A protein surface that mixes charged and nonpolar groups poses a double problem for a binder. Covering the nonpolar patches displaces water, which is favorable, but any charge buried along with them needs a new partner. The site considered here is such a surface, on the AMP-binding enzyme C-terminal domain-containing protein, and the binder is a helical miniprotein of 67 residues. All structures and binding effects described here are model predictions, not experimental findings.

Target sequence: MDEDGYVYIMDRKKDMIKSGGVAMWPREIEEVILRHPAVKEAAVIGIPDSEWGEGVHAIIVLKDGEMATEQEIINFCKKHMASYKKPKSIEFLKSLPVSAYGKILKRELRERYWLGRERKV

Starting binder sequence: SNHNMSAEDKLDRLEDRVIFKAWREVARERGITEEQLDDPEKREEIKYEVFPRARIELLRQLGLIPQ

Predicted starting complex, target first:
């Protein structure tokens, strides 16, 4: 078992977020978000950004009975990572789509943001 | 329009513009391509030049030090 998130081994190249020409890896950002006491699950994806090409977008499932606003999560991230890596936007869902093997299906989360830009995947 | 934007939100946008510009400028000066910046080791090589440059530029744009 490798729990060292600093190596970024779990991210695939296609999940890399490139904003302003700078690569960011979702796992690093997800691990910070998961430290927030209200957060149960987190998935970080790139979505279109007219200024930077892509923007960091976090999809969050809160723990039962917990509350947190978009700004509270963003502020938490600002305290724990370089500012340019923090999410630009947050989406709250009741659950994340997962495969039969338990893998979060980031393609499904990303799909509606990239309509018209789908590349033959 | 962003008539609900806070001062904090405006500062965040400025910080992003300044830091991404600094990454591009330092990389260009060192002959590092955007694709090469995908490599964490390449970013580590230049980040100690990028972050101070970005801080100075932010202070200039906020009017806290001279042009």

The binder's first helix lays I19, F20 and W23 against a target patch that includes V22, W52 and Y84. Nearby, binder E8 and D12 pair with target K78, and binder D16 with target K88. The second helix brings D38 to target K18, and the third rests F51 on target Y84. Each candidate is made from, and compared with, the best design so far, called the working design.

According to the structural model, R17F decreases binding to the target. In the first helix, R17 lies against target W52 and forms a salt bridge with target E51. Phenylalanine cannot make that ion pair, which may matter in this setting, but the candidate's placement is too uncertain to tell.

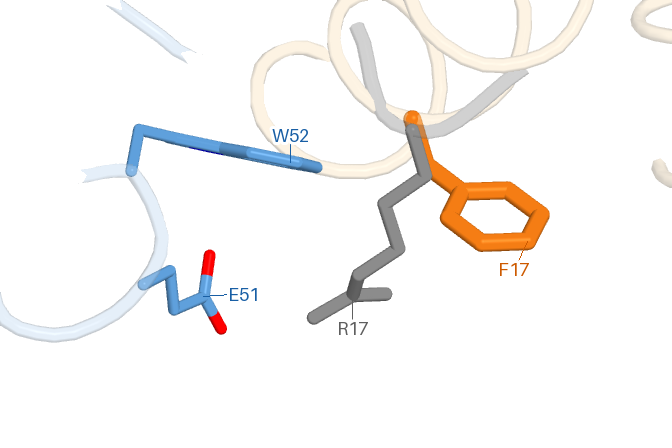
R17F beside target E51 and W52, with the old side chain gray, the new one orange and target residues blue. Each close-up shows one of several predicted models, with close polar atoms joined by dashes; a bond that most other predictions lack is treated as absent in the text.

With D39A, the predicted complex seems more tightly bound. Neither aspartate nor alanine at this loop position keeps a steady hold on the target, so contacts do not explain the gain. D39A enters the working design.

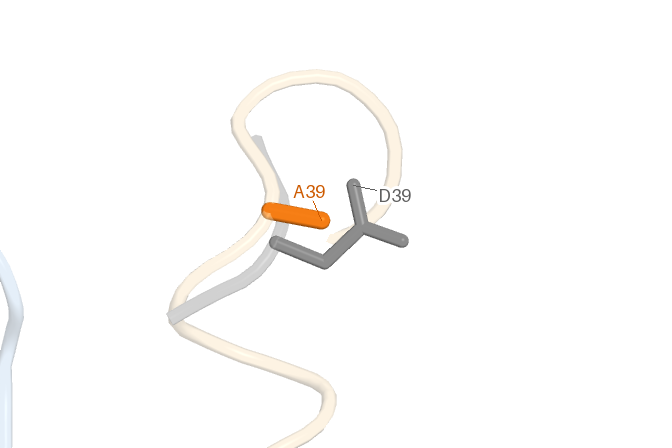
D39A, with no target residue near enough to be drawn.

The candidate R17Y/F20I is predicted to be a much looser binder than the working design. Besides giving up the salt bridge from R17, it removes a ring that nestles among target S19, G20, V22, W52 and Y84. Isoleucine may fill that space poorly, although no reliable pose emerges to show it.

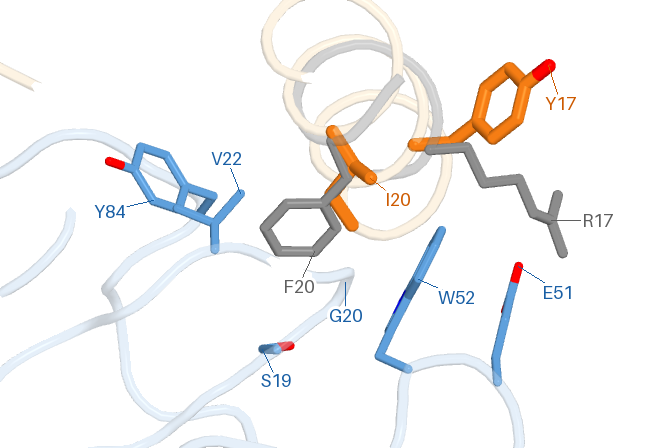
R17Y/F20I overlaid on the earlier pose, with target S19, G20, V22, E51, W52 and Y84.

The modelled interface after F20V/D38F is plausibly far less stable. Valine offers much less surface than the F20 ring. In the working design, D38 pairs with target K18, lies against M16 and A23, and makes a backbone hydrogen bond with W25; phenylalanine cannot supply its charge. Either loss could explain why the model cannot settle on a position for the binder.

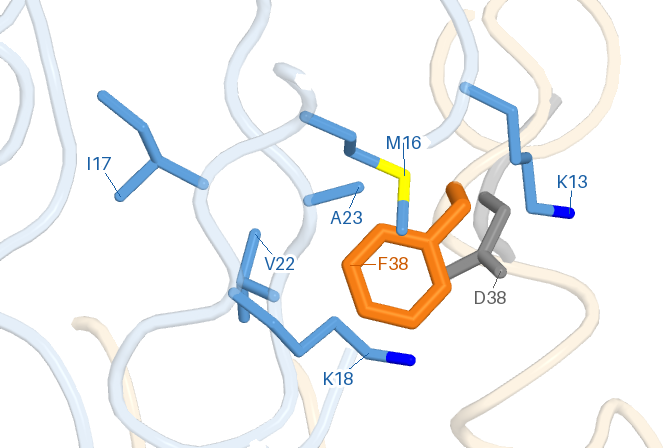
D38F overlaid on the earlier pose, near target M16, K18 and A23.

If E8Q/E34V were made, binding would probably be severely compromised. E8 in the first helix pairs with target K78, and E34 in the second with target K18. Neutralizing both plausibly weakens attraction to these lysines, though the new pose is uncertain.

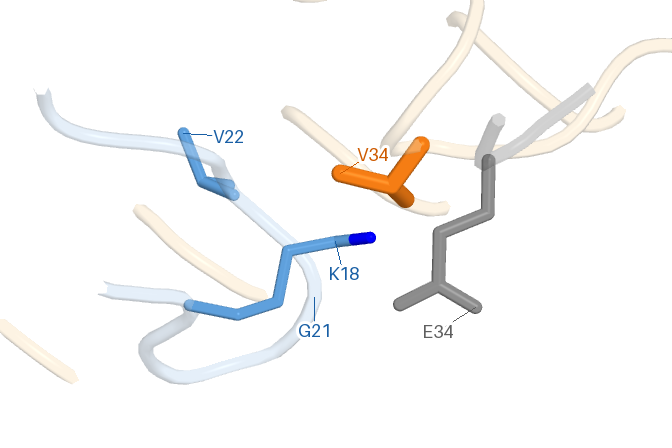
E34V overlaid on the earlier pose, beside target K18, G21 and V22.

The model indicates that D12E/W23F/D38L sharply decreases binding. The substitutions lengthen the acid that pairs with target K78 and K86, shrink the ring lying on target V22 and Y84, and remove a charged partner of target K18. No dependable pose results, and their effects cannot be separated.

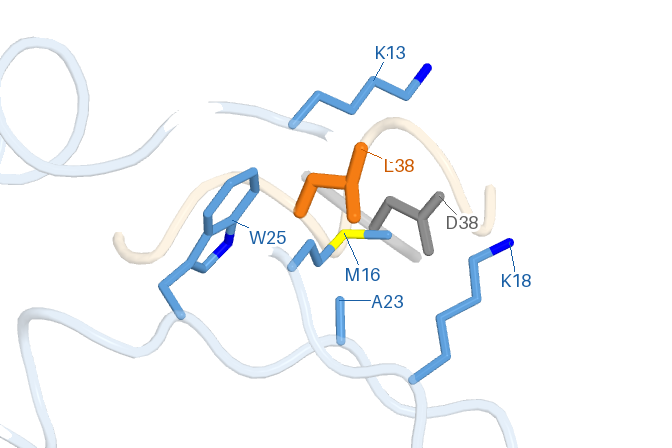
D38L near target M16, K18, A23 and W25.

With R17F, now in the presence of A39, the predicted complex seems far more loosely bound. The arginine that pairs with target E51 and touches W52 is again removed, and again the binder's placement is unresolved. So far, phenylalanine alone is a poor exchange for it.

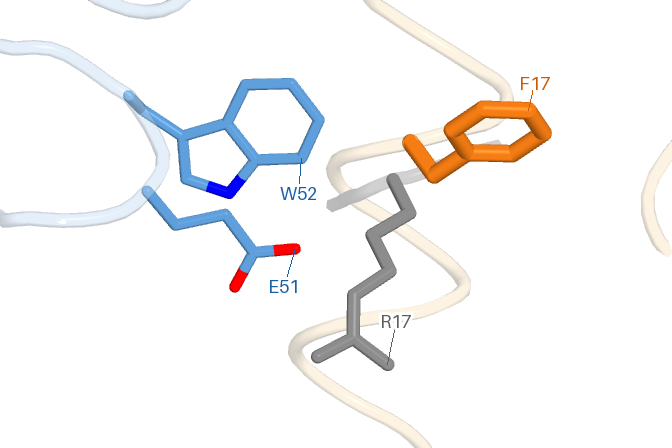
R17F beside target E51 and W52.

The candidate F20M/W23F is expected to bind much less tightly than the working design. Both positions stay nonpolar, but a flexible chain replaces the flat F20 ring and a smaller ring replaces the indole over target V22 and Y84. Shape may therefore matter as well as hydrophobicity, a tentative reading given the lack of a trustworthy pose.

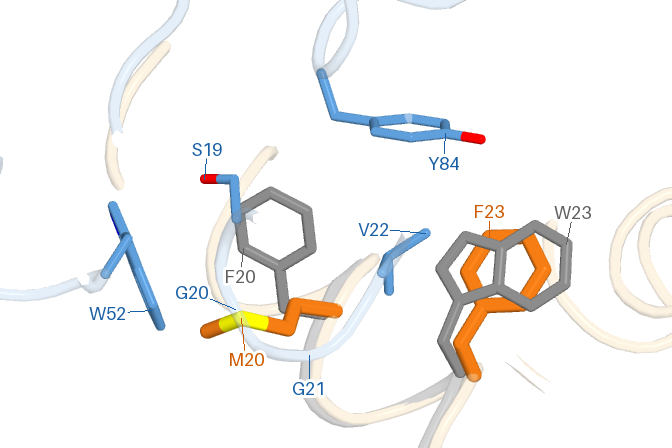
F20M/W23F overlaid on the earlier pose, near target G20, V22, W52 and Y84.

After R24Q/D38S, the computed interface is plausibly much less stable. R24, in the first helix, only grazes target G20 and W52, whereas serine at 38 forfeits the salt bridge to target K18. The latter is the more visible loss, but the binder cannot be placed reliably and either substitution could be responsible.

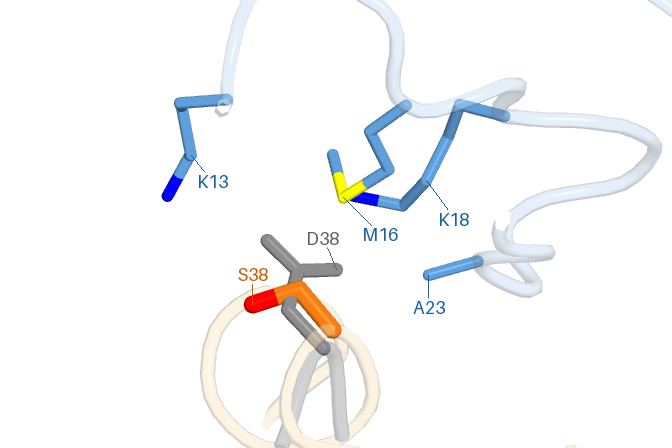
D38S overlaid on the earlier pose, near target M16, K18 and A23.

Were D12E/D38Q made, predicted binding would suffer heavily. Glutamate keeps the charge facing target K78 and K86 but alters its reach, while glutamine is both longer than D38 and neutral. The pose is again in doubt, which suggests that polarity alone does not satisfy these sites.

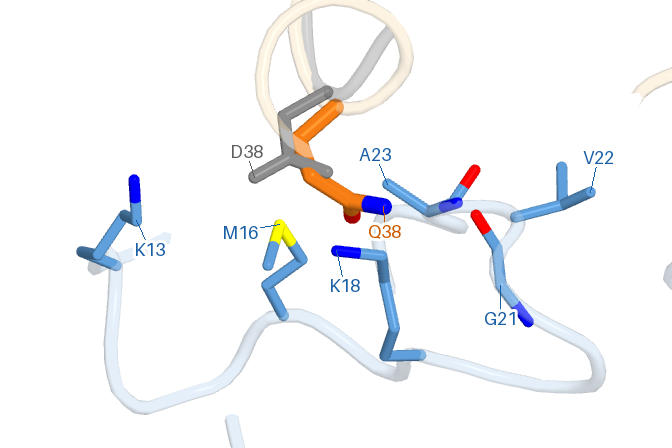
D38Q overlaid on the earlier pose, near target M16, K18 and A23.

According to the model, R24Y greatly decreases binding and leaves no well-defined pose. The arginine's light contact with target G20 and W52 hardly explains so large an effect. A rigid ring may fit badly here, or the positive charge may contribute indirectly.

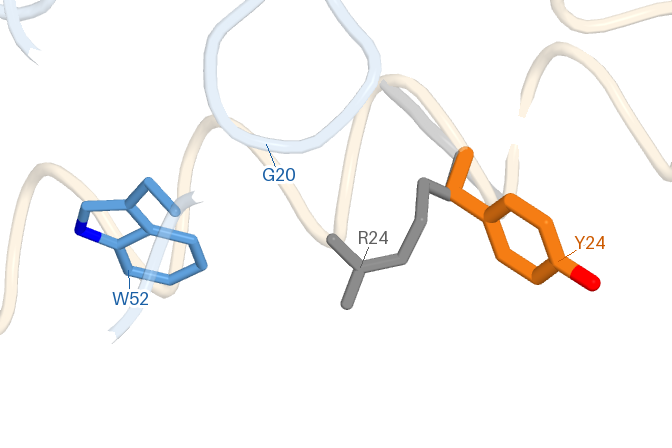
R24Y overlaid on the earlier pose, beside target G20 and W52.

With R13D/R17F/R43Q, the modelled complex seems more tightly bound. Both first-helix salt bridges to target E51 disappear: D13 makes no steady contact, and F17 rests on target W52. In the third helix, Q43 hydrogen-bonds to the backbone of target A23, where arginine merely packed. Binder D16 gains contact with target Y84 and a salt bridge to K86, and binder R24 bonds to the backbone of target G20. Binder E15, D16 and W23 lose their respective contacts with target S83, W52 and Y84.

Shedding positive charge may suit this lysine-rich site, but no single substitution can take the credit. R17F, unfavorable alone, is evidently acceptable in this company, and all three are carried forward.

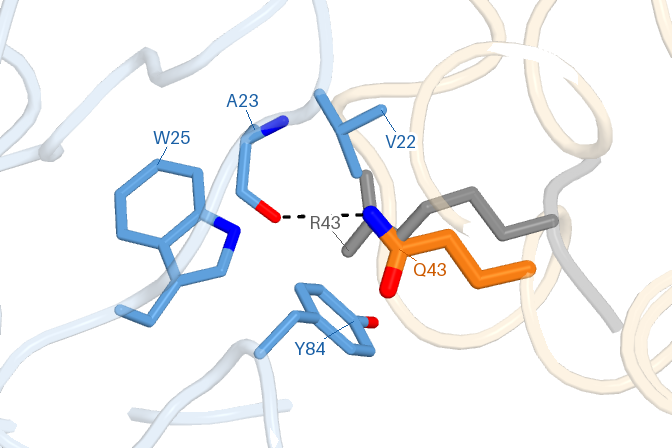
R43Q near target V22, A23, W25 and Y84.

The candidate D12F/R24Q/D38S is predicted to be a far looser binder than the working design. It removes the acids that pair with target K78 and K18, along with the arginine now bonded to the backbone of target G20. These combined losses plausibly explain why no convincing pose is found.

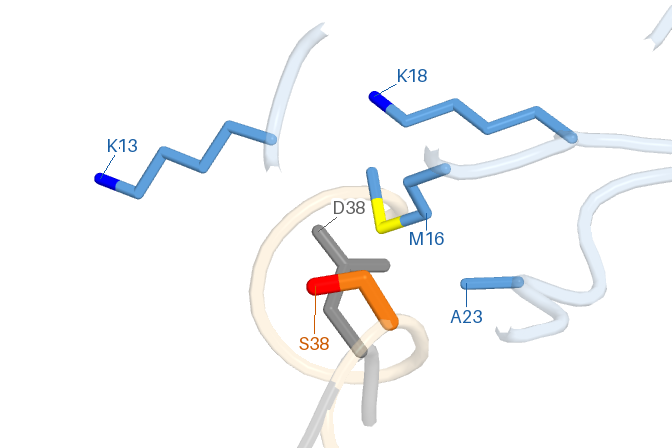
D38S near target M16, K18 and A23.

The predicted interface after W23L/K47L is plausibly far more stable. L23 keeps the contact with target V22, while L47 in the third helix brushes target A82 and Y84, where lysine made no steady contact. The pose shifts, bringing binder D13 against target W52 and into a salt bridge with K88, though also near the like charge of E51. Binder E8 loses target K78, F17 leaves W52, and F20 leaves S19.

A smaller side chain at 23 and one less positive charge may together let the binder seat better, but their shares are unknown. Both join the working design.

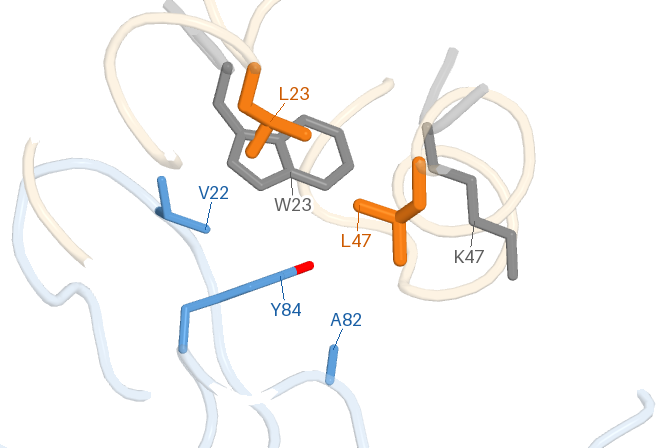
W23L/K47L with target V22, A82 and Y84.

If E44Y were made, modelled binding would probably be badly compromised. In the third helix, E44 sits near the like charge of target E28. Tyrosine removes that repulsion and hydrogen-bonds to target E28 and K85, while binder L23 gains contact with target Y84. These apparent improvements do not explain the result, and they caution against judging a design by its contacts alone.

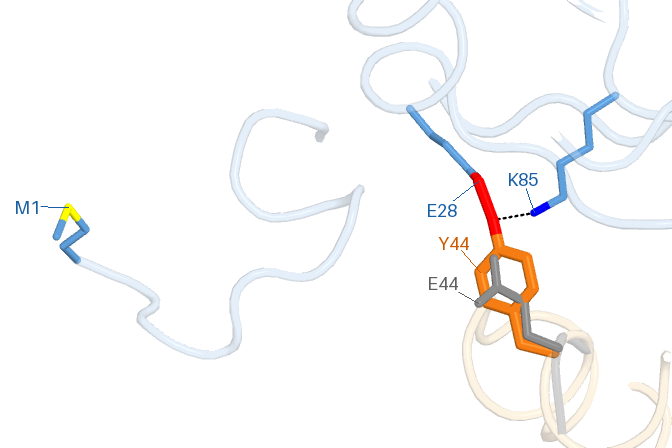
E44Y near target M1, E28 and K85.

In the structural model, D38Q/E41I/F51Y strongly decreases binding. Q38 retains contact with target A23 and the backbone hydrogen bond with W25, but loses M16 and the salt bridge to K18. In the third helix, I41 gives up a glancing contact with target Y8, and Y51 trades packing on target Y84 for hydrogen bonds to S83. Binder L23 again reaches target Y84. The new interactions presumably fail to repay the lost ion pair and aromatic packing.

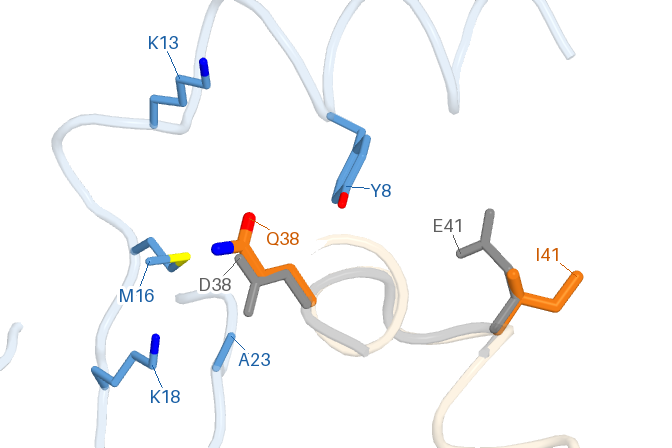
D38Q/E41I near target Y8, M16, K18 and A23.

The best design overall thus carries R13D/R17F/W23L/D39A/R43Q/K47L. It is predicted to bind far better than the starting design, and its interface is modelled with confidence.

Final binder sequence: SNHNMSAEDKLDDLEDFVIFKALREVARERGITEEQLDAPEKQEEILYEVFPRARIELLRQLGLIPQ

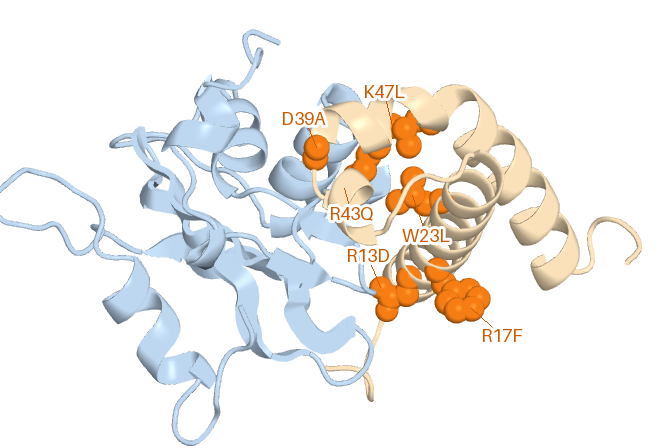
The whole final complex, with the target pale blue, the binder pale orange and side chains that differ from the start shown as orange spheres.

The predictions favor a nonpolar center bordered by acids. At the center, binder F20 lies among target G20, V22, M24, W52 and Y84, while binder I19 and F51 cover target Y84 and L23 meets V22. At the border, binder D12 pairs with target K78, D13 with K88, D16 with K86 and K88, and D38 with K18. Binder R24 and Q43 supply hydrogen bonds to the target backbone at G20 and A23, Q43 also bonds to target Y84, and binder P40 rests on target Y8 and W25. Alanine is preferred to aspartate at binder position 39.

The predictions argue against replacing F20 or D38, although each was changed only alongside other residues, and more directly against tyrosine at 24 or 44 and against R17F on its own. They favor removing the basic side chains at binder positions 13, 17, 43 and 47 within the combinations tested, while keeping the arginine at 24.